Student: The target is the TNase-like domain of Staphylococcal nuclease domain-containing protein 1 from Drosophila melanogaster. The site is a patch of strands with their adjoining loops, and the binder is a nanobody.

Target sequence: NPVKAIIEHVRDGSTVRAFLLPDFHYITLMISGIRCPGVKLDADGKPDLSVKVPFADEARYYVETRLLQRDVEIRLESVNNSNFIGTILYPKGNIAESLLREGLAKCVDWSMAVMKTGTDKLRAAERFAKEKRLRQWQD

Starting nanobody: QVQLQESGGGLVQAGGSLRLSCTTSGFTGLLEVVSWFRQAPGEEREFVGAIIWSLGLTDYADSVKGRFTISRDNAKNTFYLQMNSLKTEDTAVYYCAKGNRYRGNYTEENYDYWGQGTQVTVSS

Structure prediction before any mutation:
């Protein structure tokens, strides 16, 4: 069953930190089924803003403006090395599907394998972005 | 009040299998975690694997991934460690432990209740 949550911090388009309600468990969540371009880290583990990764900032901003400090539902699907993997549901549906349709994410087979449902919609959304040559698919 | 009881330890040949059981009291929280730890003579106790009870999600130490499997039986408040392809390095006292709240890691300080342990000995 999905768990109510509040997104506290967006690390990149496919990784967030959230409070699970009602007990406010603070977790790191990797969004199931996808990977967005990420921010490169320096030797100290801090964001290296001198390295531009195409669409990384846009993907992060996309998630921030839609999810940050909002009530969402999370379907927790796996845990690996202390990090949760799960689906975030917001008013327009699965944020992963939204990111894929915009060309801001790509499907990742191992991550889709932990999902019980919804993989067909993710692949369809990715295909849509490919056909429209959006962002990461612009060639 | 909360009591953890391990069973199933014993002597087994390398390459063999063994199944440990841990019975505990009921669960009320979303992220209650139960785990297996092990301790070889002269070594510090080390994490083996965990299950977040209400969710049924499992996680494992790298040294046992693919060989060990944790499962649960909610009706019996029992969880299991199935150990396959055992190696002499797996020889240890195995402990089950319960934490009231998953805290993002599996350090011993996160666990409030511990069993007394069961010996597993893997012979060559």
């Amino acid at each position: 069953n999905p768990v109510k949550a509040i997104i506290e911090h967006v690390r990149d388009g496919s990784t967030v930190r959230a409070f699970l309600l009602p007990d406010f468990h603070y977790i790191t969540l990797m969004i199931s089924g996808i990977r967005c371009p990420g921010v490169k880290l320096d030797a100290d583990g801090k964001p290296d803003l001198s390295v531009k990764v195409p669409f990384a900032d846009e993907a992060r901003y996309y998630v921030e403006t839609r999810l940050l400090q909002r009530d969402v539902e999370i379907r927790l699907e796996s845990v690996n090395n202390s990090n949760f993997i799960g689906t975030i549901l917001y008013p327009k549906g699965n944020i992963a599907e939204s990111l894929l349709r915009e060309g801001l994410a790509k499907c990742v087979d191992w991550s889709m394998a932990v999902m019980k449902t919804g993989t067909d919609k993710l692949r369809a959304a990715e295909r849509f972005a490919k056909e429209k040559r959006l962002r990461q698919w612009q060639d | 009040q909360v009591q953890l009881q391990e069973s199933g330890g014993g002597l087994v040949q390398a390459g063999g299998s063994l199944r440990l059981s841990c019975t505990t009291s009921g669960f009320t929280g979303l992220l209650e975690v139960v785990s297996w730890f092990r301790q070889a003579p002269g070594e510090e106790r080390e994490f083996v694997g965990a299950i977040i009870w209400s969710l049924g999600l499992t996680d494992y130490a790298d040294s046992v991934k693919g060989r060990f499997t944790i499962s649960r039986d909610n009706a019996k408040n029992t969880f299991y460690l199935q150990m396959n392809s055992l190696k002499t390095e797996d020889t240890a006292v195995y402990y089950c432990a319960k934490g009231n709240r998953y805290r993002g890691n599996y350090t011993e300080e996160n666990y409030d209740y511990w069993g007394q342990g069961t010996q597993v000995t893997v012979s060559s």

How do the two meet?

Tutor: All structures and binding effects here are computed predictions, not measurements. Numbering runs sequentially along each chain, with no antibody scheme.

In the binder's CDR2, I52, L55 and L57 cover the target's L76 and F84, while D59 hydrogen-bonds to the backbone of target N81 and S82. Binder L31 in CDR1 and R101 in CDR3 lie against target H25. Each candidate is built on, and compared with, the best design so far, which we call the template.

Student: Does L30F + T58W do anything to binding at all?

Tutor: Yes, it is predicted to weaken it, so the template stays. Binder L30 only grazes target V3 and H25, and binder T58 grazes target V79. With both enlarged, there is no reliable bound pose. These edge positions may lack room for aromatic rings, though either mutation could be responsible.

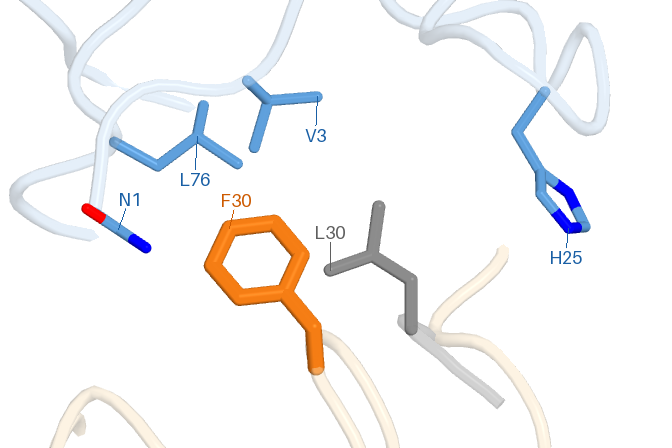
L30F near target V3, H25 and L76, with the old side chain in gray, the new one in orange and target residues in blue. Only one of the repeated predictions is pictured each time, with dashes for its possible hydrogen bonds; the text follows the consensus of the predictions, so the two can differ.

Student: What happens to binding if we go with Y102W + T107S?

Tutor: Predicted binding improves greatly, and this becomes the template. In CDR3, Y102 hydrogen-bonds to the backbone of target S82 and rests on F84. W102 gives up that bond but packs against target I27, S82 and F84, so its larger ring plausibly covers this largely hydrophobic patch better. Binder position 107 makes no lasting contact either way, although its contribution cannot be separated out.

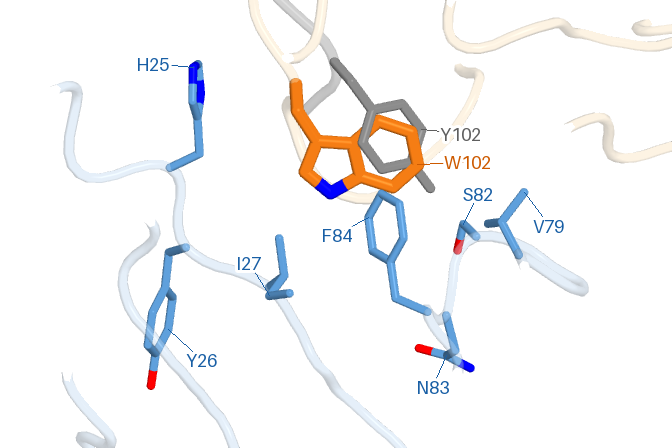
Y102W with target H25, I27, S82 and F84.

Student: Relative to the template, would N105D be expected to raise or lower binding?

Tutor: Lower it, probably, so it is not kept. Either side chain at this CDR3 position just brushes target S82. Elsewhere, binder K65 gains a hydrogen bond to target N81, but binder G104 loses its backbone bond to target S82, and binder L30 and L57 come off target L20 and L76, respectively. Any cost seems indirect.

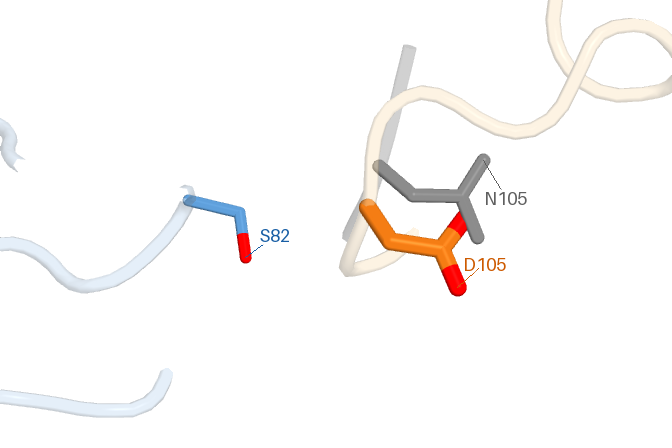
N105D beside target S82.

Student: Does W102Y + N105R + Y106L tend to improve or spoil binding?

Tutor: It spoils predicted binding badly, and the template stands. Y102 bonds to the backbone of target N81 but loses the tryptophan's packing on I27, S82 and F84. Binder R105 gains hydrogen bonds to target N80 and N81, while L106 loses the tyrosine's contact with target S82. The bond from binder D59 to S82 also goes. New polar contacts apparently fail to make up for what is lost.

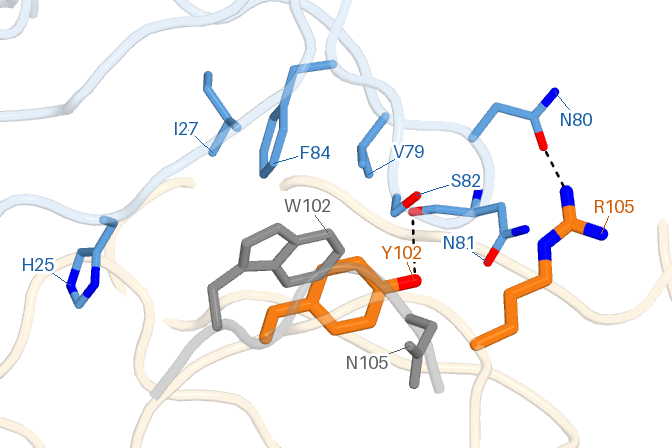
W102Y and N105R with target I27, N80, N81, S82 and F84.

Student: Does L57V + N105T sacrifice binding strength?

Tutor: Yes, a great deal in the prediction, so both are dropped. Binder L57 lies across target L76, E77, S78 and F84, whereas binder N105 hardly reaches target S82. The candidate has no convincing placement. Valine may be too short to span that strand surface, but the threonine could contribute too.

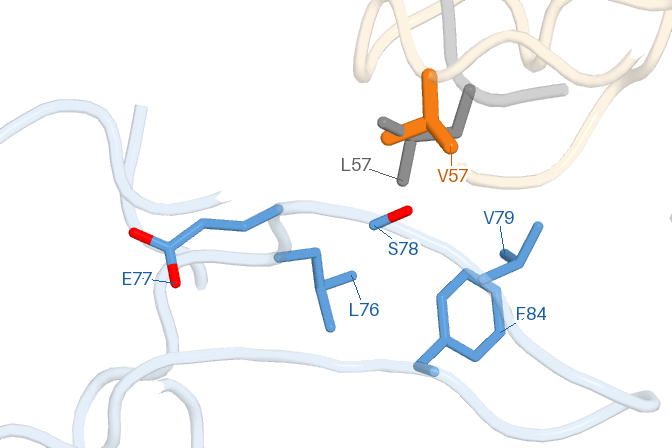
L57V with target L76, E77, S78 and F84.

Student: Consider D59Q + W102L. Does it raise, lower or preserve binding?

Tutor: It lowers modelled binding sharply, and we keep the template. Binder D59 normally packs against target V79 and N80 and bonds to the N81 and S82 backbone, while W102 covers the hydrophobic patch. No dependable pose emerges with both replaced. Glutamine is longer and uncharged, and leucine lacks the broad ring, so either could disturb the fit.

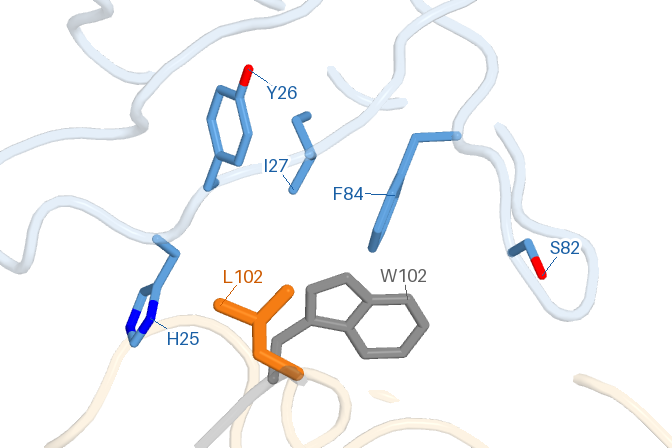
W102L with target I27, S82 and F84.

Student: Does L31Y + D59L + Y106L affect binding at all?

Tutor: Yes, it is predicted to weaken it greatly, so it is set aside. The nanobody adopts a different pose. Its position 31 leaves target L20, H25 and F84 for D23. Binder L59 packs on target L76, V79 and F84 without aspartate's hydrogen bonds, and binder L106 meets V79, S82 and F84, with a backbone bond to S82. The added hydrophobic contact seems a poor exchange for the original arrangement.

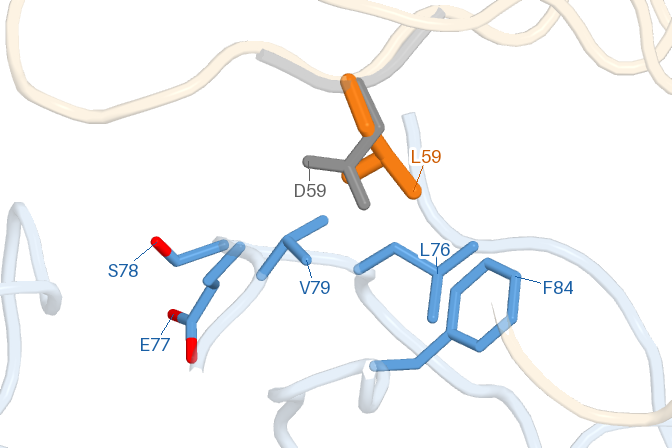
D59L with target L76, V79 and F84, the old binder laid onto the new pose.

Student: What happens to binding with R103S + S107G?

Tutor: Computed binding gets much weaker, so neither is kept. These CDR3 positions have no stable target contact before or after. Binder K65 gains a bond to target N81, but binder L30 loses target L20 and binder I52 loses target F84. The mutations may loosen or reshape the loop, though the contacts alone do not explain so large a drop.

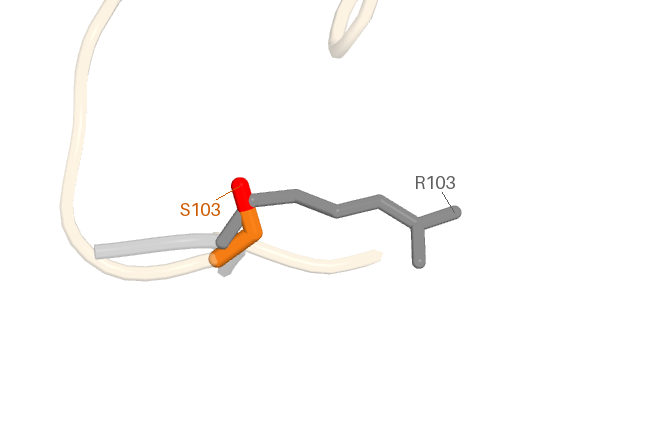
R103S, with no target residue close enough to be drawn.

Student: Would L31R + D59T + Y106H be expected to raise or lower binding?

Tutor: Lower it, by a wide margin, leaving the template as it is. In the template, L31 sits against target L20, H25 and F84, D59 holds the target's loop backbone, and Y106 rests on target S82. The candidate cannot be placed with confidence. A charge on a mostly nonpolar patch and a missing carboxylate are both plausible causes.

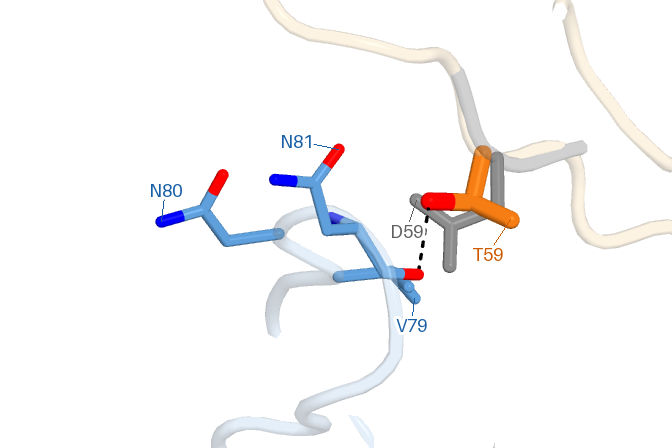
D59T with target V79, N80 and N81, the old binder laid onto the new pose.

Student: Is D59N + G104L + Y106L likely to improve or spoil binding?

Tutor: It is predicted to spoil it severely, and is discarded. All three binder positions normally contact target S82, G104 through a backbone hydrogen bond, and no trustworthy pose remains. Asparagine keeps aspartate's shape without its charge, and leucine may not tolerate a backbone turn that suits glycine. Their effects cannot be separated here.

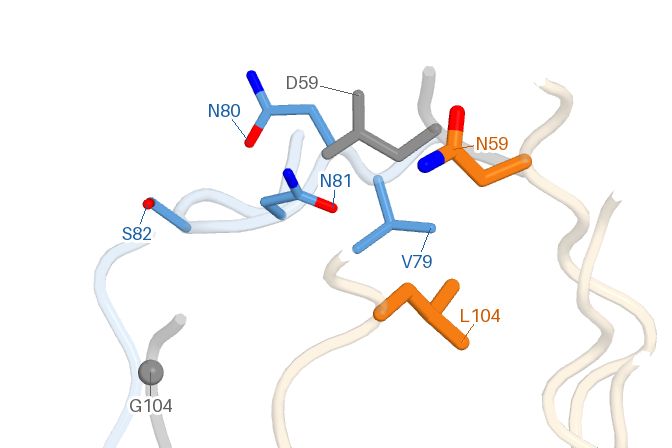
D59N and G104L with target V79, N80, N81 and S82.

Student: Does V34N sacrifice binding strength?

Tutor: No, predicted strength improves, and this is the new template. Neither valine nor asparagine at this CDR1 position keeps a contact with the target. The gain belongs to this single mutation, but the contacts do not explain it. An effect on how the binding loops are supported is one possibility.

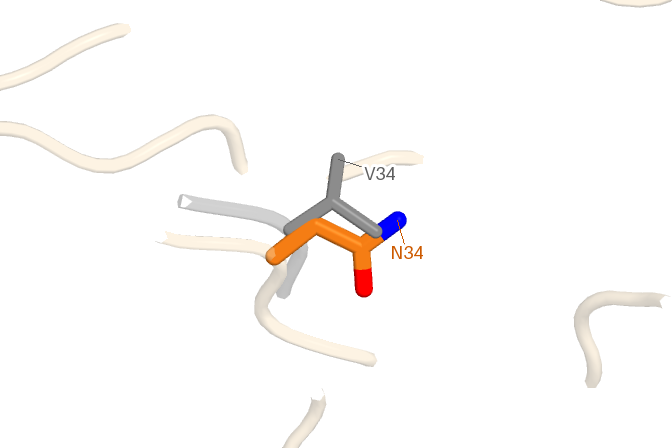
V34N, with no target residue near enough to show.

Student: Consider G29N. Does it raise, lower or preserve binding?

Tutor: It roughly preserves predicted binding, so the template keeps G29. In CDR1, the glycine has no lasting contact, whereas asparagine hydrogen-bonds to target H25. Meanwhile binder L57 loses its packing on target L76. The changes may cancel, or the new bond may offer little over bonding to water.

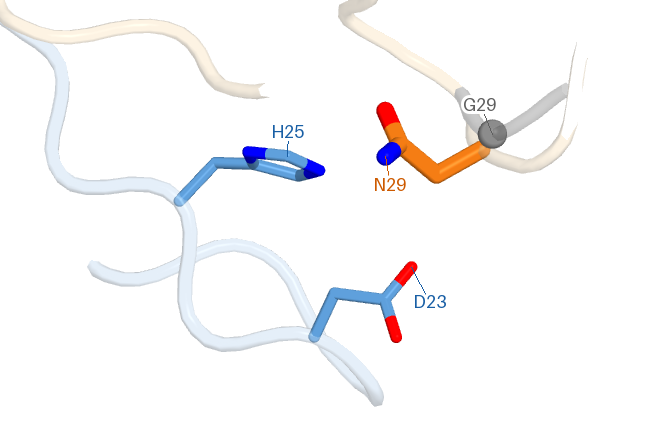
G29N with target D23 and H25.

Student: Does L55Y + D59N + Y106T do anything to binding?

Tutor: Yes, it weakens modelled binding greatly and is not carried forward. Binder L55 normally rests on target L76, with D59 and Y106 at the target loop around S82. The candidate finds no reliable pose. Tyrosine may crowd L76, but this combination also disturbs positions 59 and 106 together, like several earlier candidates that fare badly.

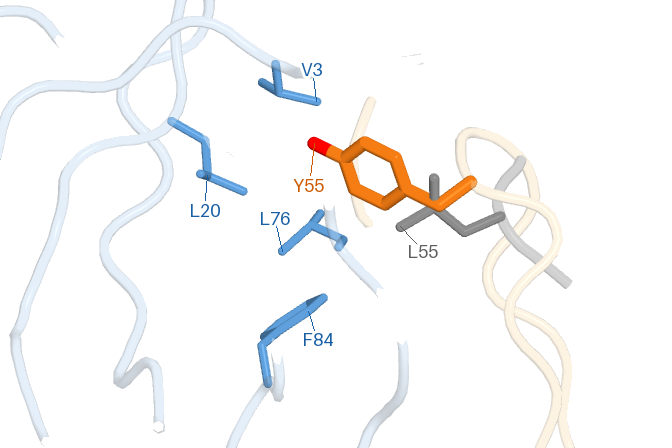
L55Y with target V3, L20, L76 and F84.

Student: What happens if we go with N34M + S54K + S107T?

Tutor: Predicted binding gets weaker, and the template holds. None of these positions steadily touches the target before or after, yet the pose shifts. Binder L30 and R101 gain hydrogen bonds to target D23 and H25, respectively, and binder L55 reaches target F84. However, binder L31 leaves target L20 and F84, and D59 stops packing on target N80. Giving up the favorable N34 may be part of the cost.

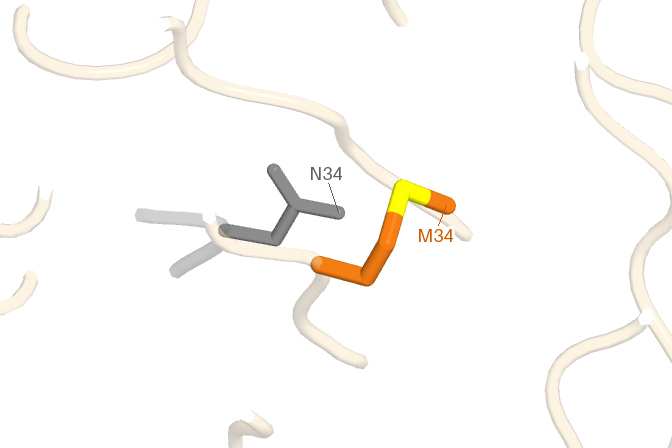
N34M, with no target residue within drawing range.

Student: Would S54K + N105S be expected to raise or lower binding?

Tutor: Lower it, so we take neither. Binder position 54, in CDR2, still has no steady contact, and position 105 still only skims target S82. Binder R101 even gains a hydrogen bond to the backbone of target F24. The contacts leave this decline unexplained.

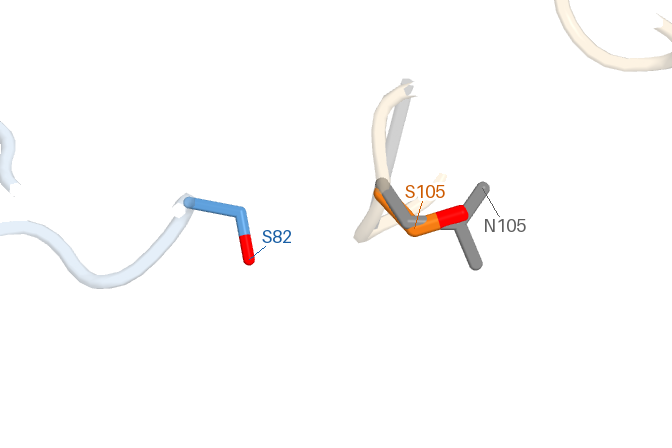
N105S beside target S82.

Student: Does D59I + W102Q tend to improve or spoil binding?

Tutor: It spoils computed binding severely, so the template is unchanged. No credible pose remains. Isoleucine's side chain cannot make aspartate's hydrogen bonds to target N81 and S82, and glutamine offers a polar group where tryptophan covers target I27 and F84. Each probably brings unsuitable chemistry to its part of the site.

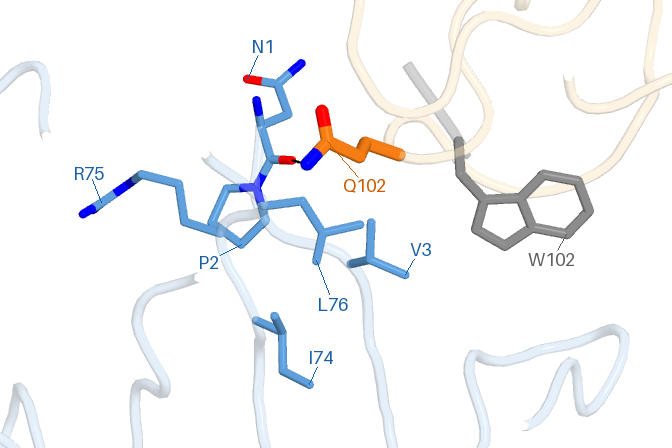
W102Q with target V3, I74, R75 and L76, the old binder laid onto the new pose.

Student: Does N100L + N105D + S107A sacrifice binding strength?

Tutor: No, predicted strength improves slightly, and this becomes the template. In CDR3, positions 100 and 107 have no lasting contact before or after, and 105 still brushes target S82. Binder L57 loses its packing on target F84, so the contacts do not account for the gain. Since N105D alone is probably unfavorable on an earlier template, the other mutations may offset it or change its effect.

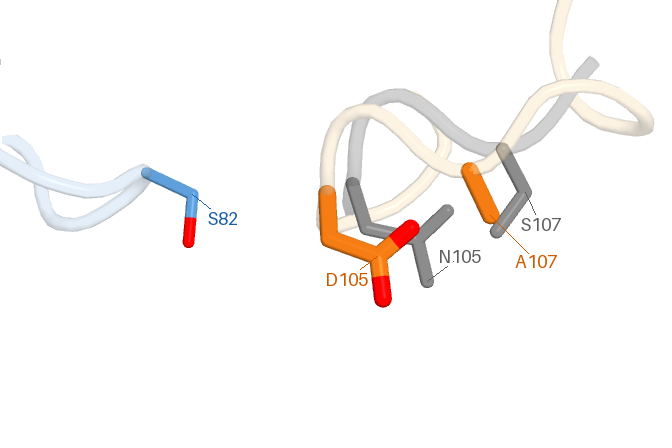
N105D and S107A with target S82.

Student: Which design comes out best overall?

Tutor: The one carrying V34N + N100L + Y102W + N105D + T107A relative to the start. It is predicted to bind far better than the starting nanobody, with a confidently modelled interface.

Final sequence: QVQLQESGGGLVQAGGSLRLSCTTSGFTGLLEVNSWFRQAPGEEREFVGAIIWSLGLTDYADSVKGRFTISRDNAKNTFYLQMNSLKTEDTAVYYCAKGLRWRGDYAEENYDYWGQGTQVTVSS

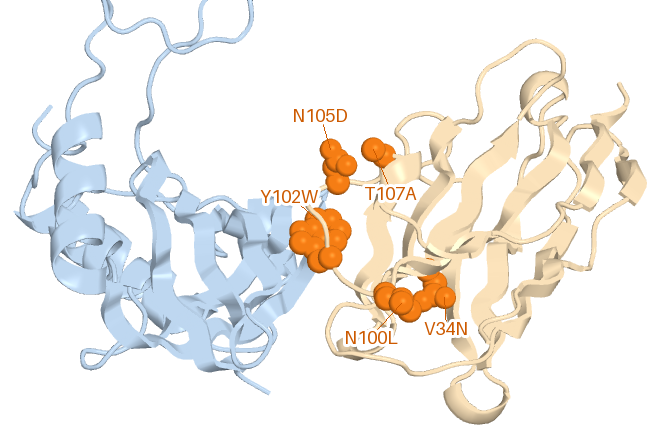
The whole final complex, with the target in pale blue, the binder in pale orange and side chains that differ from the start as orange spheres.

Student: So what does this target want from a binder?

Tutor: The predictions favor hydrophobic cover for its strands and a polar anchor at its loop. Binder L31 covers target L20, H25 and F84, binder I52 meets F84, and binder L55 and L57 meet target L76. Binder position 102 appears to suit a broad aromatic side chain, with tryptophan against target S82 and F84. Binder D59 supplies a short carboxylate to the backbone of target N81 and S82, with binder Y106 alongside, while binder R101 bonds to the backbone of target D23. Away from the contacts, asparagine is favored over valine at binder position 34.

They disfavor replacing D59, W102 or Y106, shortening L57, and adding bulk at binder positions 30 and 58, although all that evidence comes from combined mutations. They also suggest that an extra hydrogen bond is no reason to give up existing packing, and that loop residues clear of the target are not automatically safe to change.